Scientist: The target is an aminoacyl-transfer RNA synthetases class-II family profile domain-containing protein from Streptomycetaceae.

Target sequence: MSDPIRTKAHVLHSLRALLHDEDFTELVTPVARRADLGPGRRASAGLHEGRFLRAMIGPALRVNVSTTRPKVYEIGPCFRPEPPDALHAAEFTMLDLYAAGLGFEDLIDLAWRLVGPHLPSYAPEQLSIADHVRDAFGIDLRTEPIGDLHPRMAARIGADPGEPFRDVLGRYIALELEAGTTGRAVFLTDYPTGGDEPCARLAPGTTAVLERFELIVDGIELVHGYTDETDQKAFIDRAKAVSLYDDEQQLALDAVEAGAVPADTAGLGIGIERLCAASAGRREITPFLQSPQF

Starting minibinder: MSEESVEIIEELIEKAKGTDDPEELRRIYEEHFDKVEEEYESSGKSRESLYAVFLLEKLGYDFFFKKYGRNSNKTFIRQLRYILRKIEEQ

Structure prediction before any mutation:
């Protein structure tokens, strides 16, 4: 009978030990943020003097990457307005990291080294979404634009034809690819553009494929990661097209443009309670929320 | 393939057809999701029944919480039929 409190403590210690051994610097960036990301992202009413609980660690951590401090991480609370369920809570623990000069395949390897020791003895697989799209829809995203993928995906899953591509794409991937990973550990790669991660860089030589992954284990997203988009216009255009542009992202872009932060960074995020649940063979994060009655 | 989970989702579809009220649909969904979870537990946590749990959970989270009721009951029913096909193809 494992103790959820000790399980989470062990996972946190293991993650910190690996990252410190690999020369990552641990940061503690503001939980109380100056940017109001709006009602859809704000977990609670504003704090005194116009501060808000952060929805993500991300941009505040990224701006601390430098040539003399090329690898940074933070483990800490994040807040979302989503209703609680088995895998969601209003407050939860994230690990975020960013590294200068880290290649995409090396990022995937790092992700597995961080979480694999806590999981069943799966052999990790990679599954290309671009390959799936070619096989299912006859569109080769590596050599072609997205084309009419939006209405064809919507029809396939029975979605409303008027629904935005971002929503249809995310639902298609969840139902068609993520749910089928029971008993497996799968890195989904080669994401189409137009989804939830506008800050991910395009795969070299393509216009429609992102250098982005999600690690799905037993149907549950545990890790997401990507190499950073370095072209400000490309990022802004993609972020605005999906209504994900915000002031925190702009602060990070300004730091890159000013030369204060290396442009060539990659990063990943890990849901700590989800990792604990997966390590314990559970589907719920609640046991790992430690004193949630407060 | 979990035949018990298919039967539960078929019942959900039939009851969903009988209401235009989003709150009643949510309650019907939650009742049937609980039944699919119970089937997963009683099956000895089989991978086949877990697949049904994941499909129904991902669809319900999207429809009732992420979208906040923006899509019609008709759209939900179409997508329930889609996940039934996925389960039956397993």
């Amino acid at each position: 009978m494992s103790d959820p409190i000790r399980t989470k403590a062990h996972v946190l210690h293991s993650l910190r030990a690996l990252l410190h051994d690999e020369d990552f610097t641990e940061l503690v960036t503001p939980v109380a943020r100056r940017a109001d990301l709006g009602p859809g992202r704000r977990a609670s009413a504003g704090l005194h003097e116009g501060r808000f609980l952060r929805a993500m660690i991300g941009p505040a951590l990224r701006v601390n990457v430098s040539t003399t401090r090329p690898k940074v991480y933070e483990i800490g609370p994040c807040f979302r307005p989503e209703p609680p369920d088995a895998l969601h809570a209003a407050e939860f623990t994230m690990l975020d990291l960013y590294a200068a000069g880290l290649g995409f395949e090396d990022l995937i390897d790092l992700a597995w080294r961080l979480v694999g020791p806590h999981l069943p003895s799966y052999a990790p697989e990679q599954l290309s979404i671009a390959d799936h799209v070619r096989d299912a829809f006859g569109i080769d995203l590596r050599t072609e634009p997205i084309g009419d993928l939006h209405p064809r995906m919507a029809a396939r899953i029975g979605a409303d034809p008027g629904e935005p591509f971002r929503d249809v794409l995310g639902r298609y991937i969840a139902l068609e690819l993520e749910a089928g990973t029971t008993g497996r550990a799968v890195f989904l790669t080669d994401y189409p553009t137009g989804g939830d991660e506008p800050c991910a860089r395009l795969a070299p030589g393509t216009t429609a494929v992102l250098e982005r992954f999600e690690l799905i284990v037993d149907g549950i997203e545990l890790v997401h990661g990507y190499t950073d988009e370095t072209d400000q216009k490309a990022f802004i255009d993609r972020a605005k097209a999906v209504s994900l542009y915000d002031d925190e992202q702009q602060l990070a872009l300004d730091a890159v443009e000013a030369g204060a932060v290396p442009a060539d960074t990659a990063g990943l995020g890990i849901g700590i309670e989800r990792l604990c649940a997966a390590s314990a063979g559970r589907r719920e994060i609640t046991p790992f929320l430690q004193s949630p009655q407060f | 393939m979990s035949e018990e989970s298919v039967e539960i989702i078929e019942e959900l579809i039939e009851k969903a057809k009988g209401t235009d009220d989003p709150e009643e649909l949510r309650r019907i969904y939650e009742e049937h999701f609980d039944k699919v979870e119970e089937e997963y537990e009683s099956s000895g946590k089989s991978r086949e029944s877990l697949y049904a749990v994941f499909l129904l959970e991902k669809l319900g989270y999207d429809f009732f919480f992420k979208k906040y009721g923006r899509n019609s009951n008709k759209t939900f029913i179409r997508q329930l039929r889609y996940i039934l096909r996925k389960i039956e193809e397993q």

Every structure and binding outcome here is computed rather than measured.

The first mutant carries E37Q, R47A and Y82R. What changes?

Colleague: Binder Glu37 pairs with target Arg283, Arg47 touches target Gly183, and Tyr82 meets target Arg156, Ile157, Leu175 and Glu176. The mutant is predicted to bind far worse. The salt bridge disappears and Arg82 keeps only Ile157; both losses probably matter.

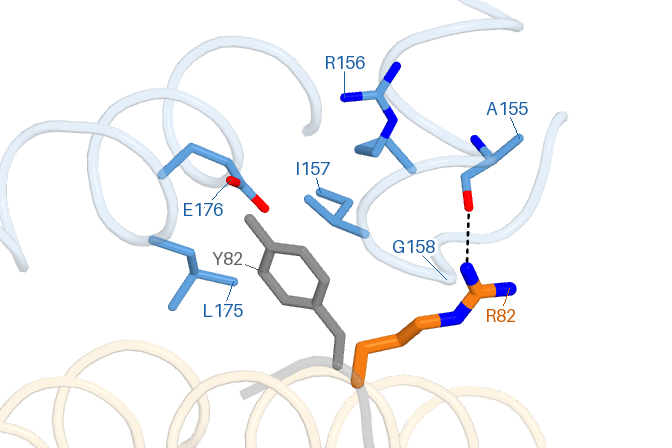
Y82R, with the old side chain gray, the new orange, and target residues including Ile157 and Leu175 blue. Dashes in these pictures mark polar contacts in a single prediction; the text counts only contacts that most of the models share.

Scientist: What about I28L, E38A and Q79S?

Colleague: Only binder Gln79 has steady contacts, lying against target Gly158 and Ala159 and hydrogen-bonding to Arg171. Predicted binding is much worse. Serine scarcely reaches the target, making that swap the likeliest cause.

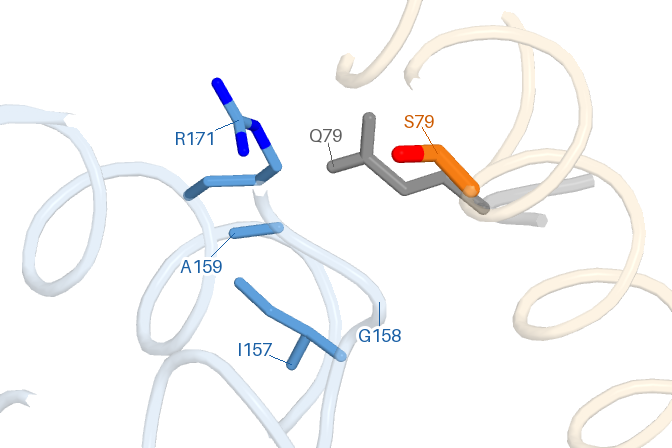
Q79S beside target Gly158, Ala159 and Arg171.

Scientist: And Y51F, L55V and Q79N?

Colleague: Binder Tyr51 rests on target Ala179 and Gly180, and Leu55 on target Leu175 and Ala179. This is also predicted to bind far worse. The new residues lose Gly180, Ala179 and the Arg171 bond, respectively, suggesting that even conservative trimming loosens the fit.

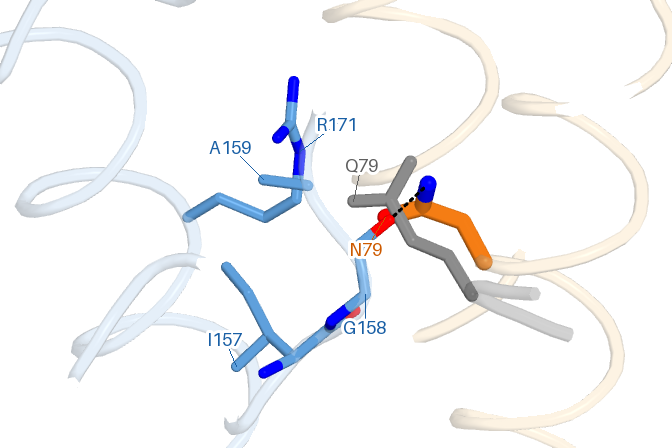
Q79N near target Gly158 and Arg171.

Scientist: How do R47N, R78W and Q79Y fare?

Colleague: Binder Arg78, next to Gln79, hydrogen-bonds to target Gly158's backbone. The mutant is expected to bind far worse. No reliable bound arrangement emerges, so contacts cannot explain why.

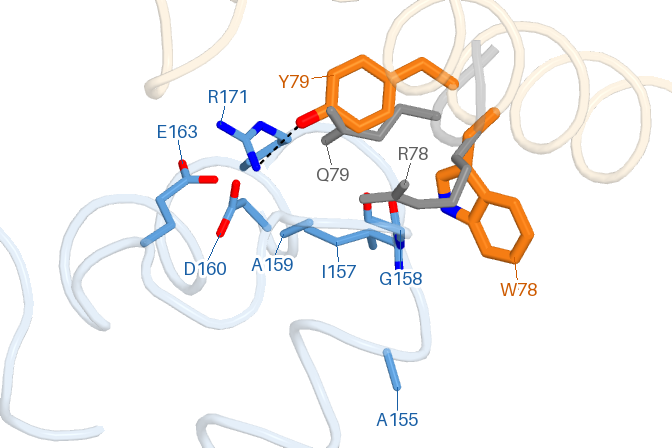
Q79Y and R78W with target Gly158 and Arg171.

Scientist: Suppose we combine R47K, Q79N and Y82F.

Colleague: Binder Gln79 and Tyr82 hydrogen-bond to target Arg171 and Glu176, respectively. Binding is predicted to be far worse. Both bonds vanish, although Phe82 preserves the ring's packing. Asparagine seems too short to replace glutamine.

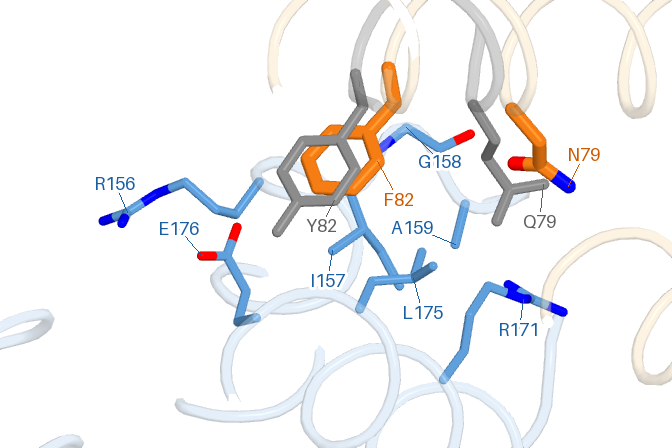
Y82F and Q79N beside target Ile157, Arg171 and Leu175.

Scientist: What of D62S, K67M and Q79D?

Colleague: Binder Asp62 and Gln79 share target Arg171, while Lys67 has no steady partner. The prediction is much worse binding. Asp79 takes over the salt bridge but abandons target Gly158 and Ala159, so charge pairing may not compensate for lost fit.

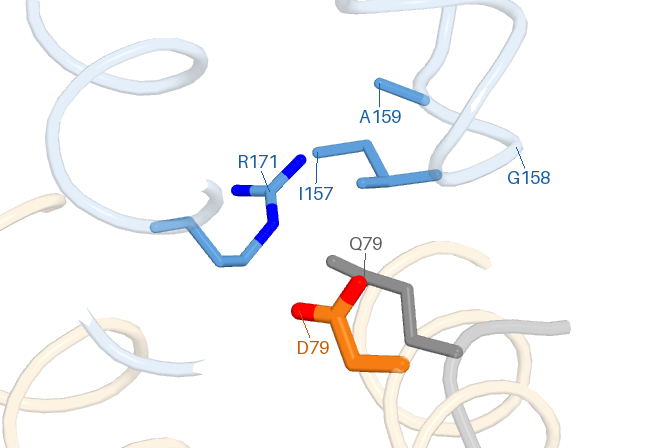
Q79D with target Gly158, Ala159 and Arg171.

Scientist: And E37V, R47K and F54Q?

Colleague: Glu37 and Arg47 contact target Arg283 and Gly183; binder Phe54 lies across target Ala179, Thr182, Asp218, Gly219 and Arg283. This mutant is predicted to bind better and becomes the running best. Val37 loses the salt bridge, Lys47 meets target Thr182, and Gln54 hydrogen-bonds to the backbone of target Gly180 and Asp218. An amide may suit these loops better than a ring, though no swap is isolated.

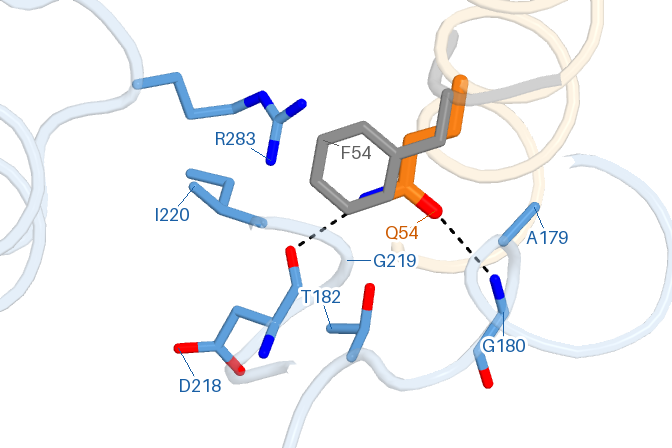
F54Q among target Gly180, Thr182 and Asp218.

Scientist: Building on that, what do N71Y, Q79V and Y82D do?

Colleague: The old residues hydrogen-bond to target Glu163, Arg171 and Glu176, respectively. Predicted binding becomes far worse. Those bonds disappear, and binder Asp82 trades ring packing for a negative charge near Glu176, probably repelling it.

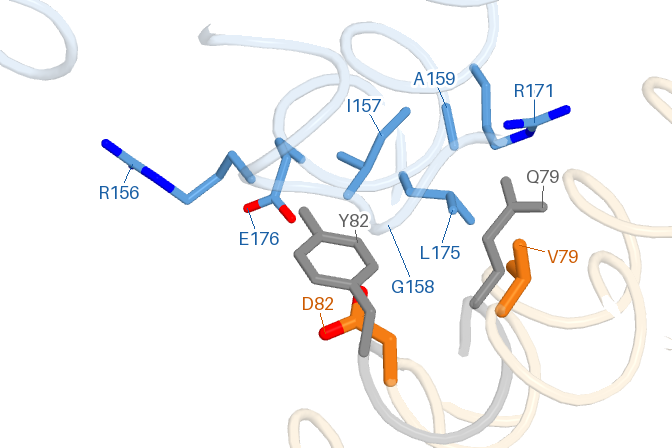
Y82D and Q79V near target Arg171, Leu175 and Glu176.

Scientist: How about K47Y, Y51H and R78M?

Colleague: Binder Lys47 touches target Thr182, Tyr51 covers target Ala179 and Gly180, and Arg78 bonds to target Gly158. The mutant is predicted to bind much worse. Tyr47 adds target Gly183, but His51 loses Gly180 and Met78 cannot donate the hydrogen bond, losses that plausibly outweigh the gain.

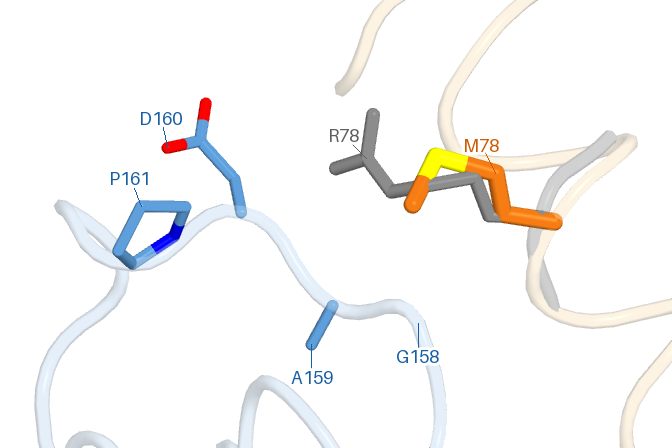
R78M beside target Gly158 and Ala159.

Scientist: What happens with L55D, F65V and Y82R?

Colleague: Binder Leu55 and Tyr82 share target Leu175, and Phe65 rests on target Pro83. Far worse binding is predicted, with no dependable placement. Putting charges against hydrophobic Leu175 may be costly.

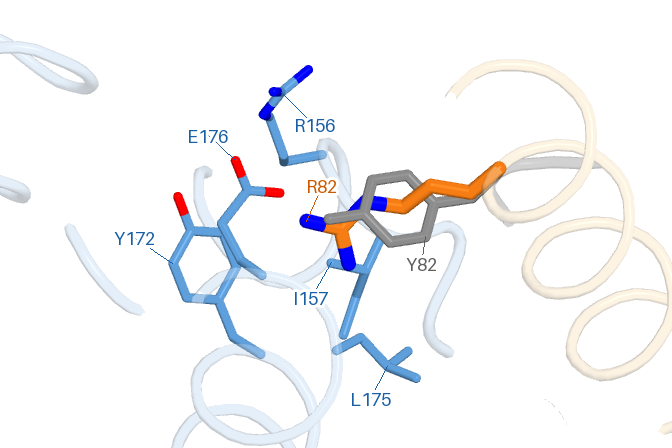
Y82R laid onto the earlier design's pose, near target Ile157 and Leu175.

Scientist: And D62S, G69R and Y82F?

Colleague: Binder Asp62 pairs with target Arg171, Gly69 has no steady contact, and Tyr82 bonds to target Glu176. This is predicted to bind better, so all three swaps join the running best. Ser62 hydrogen-bonds to Arg171, Phe82 keeps the packing, Arg69 stays free, and binder Lys66 gains contact with target Asp167. Tyrosine's hydroxyl appears dispensable. With R47K and Y82F both tolerated, Q79N probably explains their earlier setback.

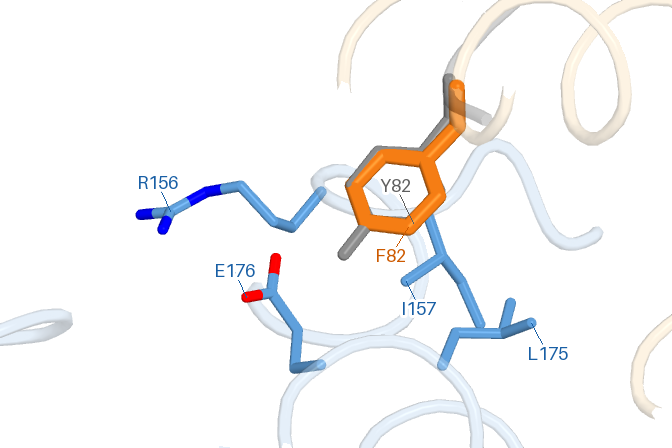
Y82F against target Arg156, Ile157, Leu175 and Glu176.

Scientist: From there, what about K47I, Y68H and Q79T?

Colleague: Lys47 and Gln79 still meet target Thr182 and Arg171. Binder Tyr68 now hydrogen-bonds to target Asp160, Gly162 and Glu163 and touches Pro164. Modelled binding is far worse. His68 leaves that loop, and Thr79 bonds to target Ile157's backbone instead of Arg171. Either change could be responsible.

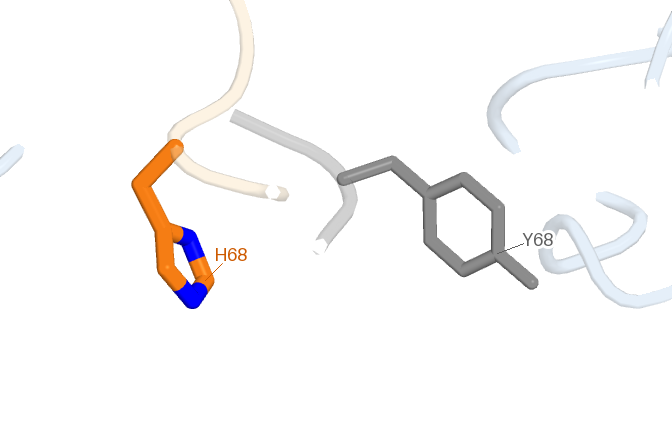
Y68H with the old binder laid onto the new pose and no target residue close enough to draw.

Scientist: What do K47N, F65I and Y68A give?

Colleague: Lys47 and Tyr68 hold those same contacts, while binder Phe65 covers target Glu82 and Pro83. The mutant is predicted to bind worse. Ile65 keeps both partners, but Asn47 only grazes Thr182 and Ala68 loses the loop, again suggesting that the tyrosine matters.

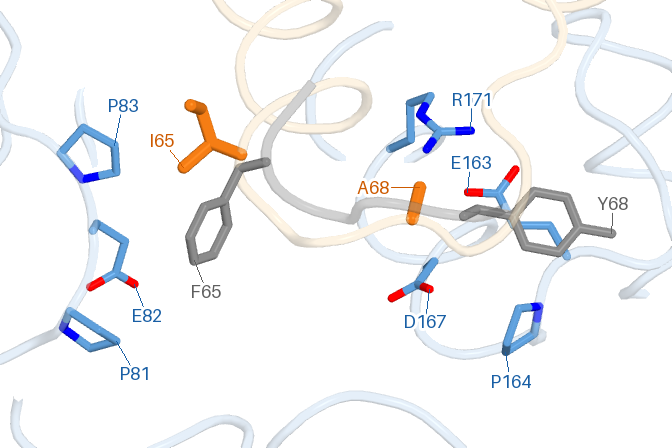
Y68A and F65I with target Glu82, Pro83 and Pro164.

Scientist: And Y40D, L59E and Q79W?

Colleague: Binder Tyr40 brushes target Arg283; Leu59 brushes target Leu175 and Arg171, Gln79's partner. Expected binding is much worse. The complex is too uncertain for contacts to supply a reason.

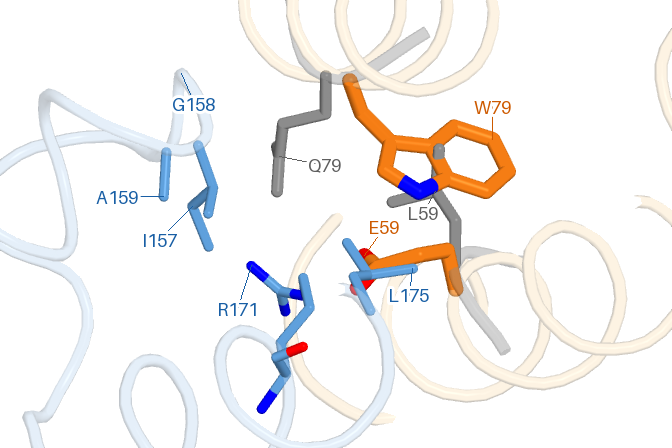
Q79W and L59E laid onto the earlier design's pose, near target Arg171 and Leu175.

Scientist: What about L55Y, K58Y and Q79A?

Colleague: Besides the Leu55 and Gln79 contacts, this involves binder Lys58, which pairs with target Glu178 and bonds to Gly219's backbone. It is predicted to bind far worse. No trustworthy pose results; lost charge pairing and added bulk are possible causes.

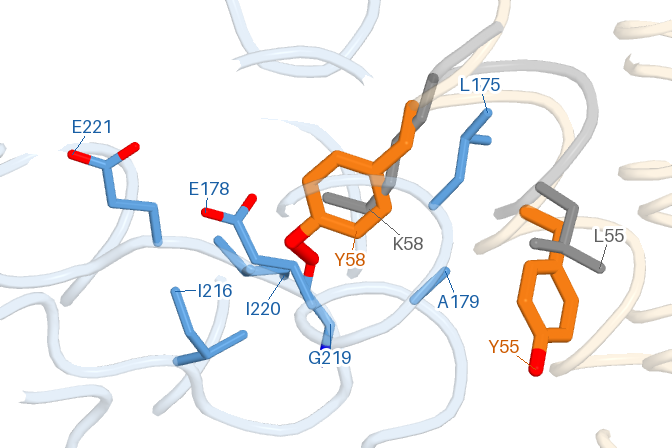
K58Y and L55Y with target Leu175, Glu178 and Gly219.

Scientist: Which design is best overall?

Colleague: The one carrying E37V, R47K, F54Q, D62S, G69R and Y82F. It is predicted to bind better than the start, with a confidently modelled interface.

Final sequence: MSEESVEIIEELIEKAKGTDDPEELRRIYEEHFDKVVEEYESSGKSKESLYAVQLLEKLGYSFFFKKYRRNSNKTFIRQLRFILRKIEEQ

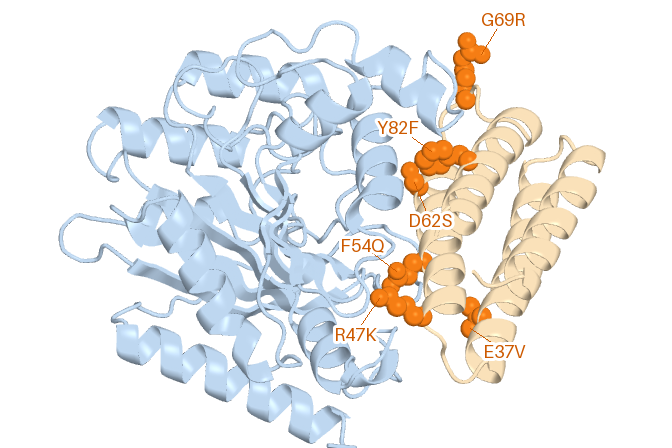
The final complex, with the target pale blue, the binder pale orange and side chains differing from the start as orange spheres.

Scientist: What does this target want from a binder?

Colleague: The swaps come in groups, so individual roles are inferred. On the binder's fourth helix, the predictions favor Gln79 reaching target Arg171, a hydrogen-bond donor like Arg78 at target Gly158, and an aromatic ring at 82 against target Ile157 and Leu175.

On the third helix, they favor Tyr51 and Leu55 packing around target Ala179, an amide at 54 for backbone bonds, a positive charge at 58 facing target Glu178, and a hydrogen-bond acceptor at 62 for Arg171. In the binder's connecting loop, they favor Tyr68 against target Asp160 to Pro164.

They argue against charges at binder positions 55 and 82, and against replacing Tyr68 or Gln79. Every mutant that gives up Gln79 is predicted to bind far worse.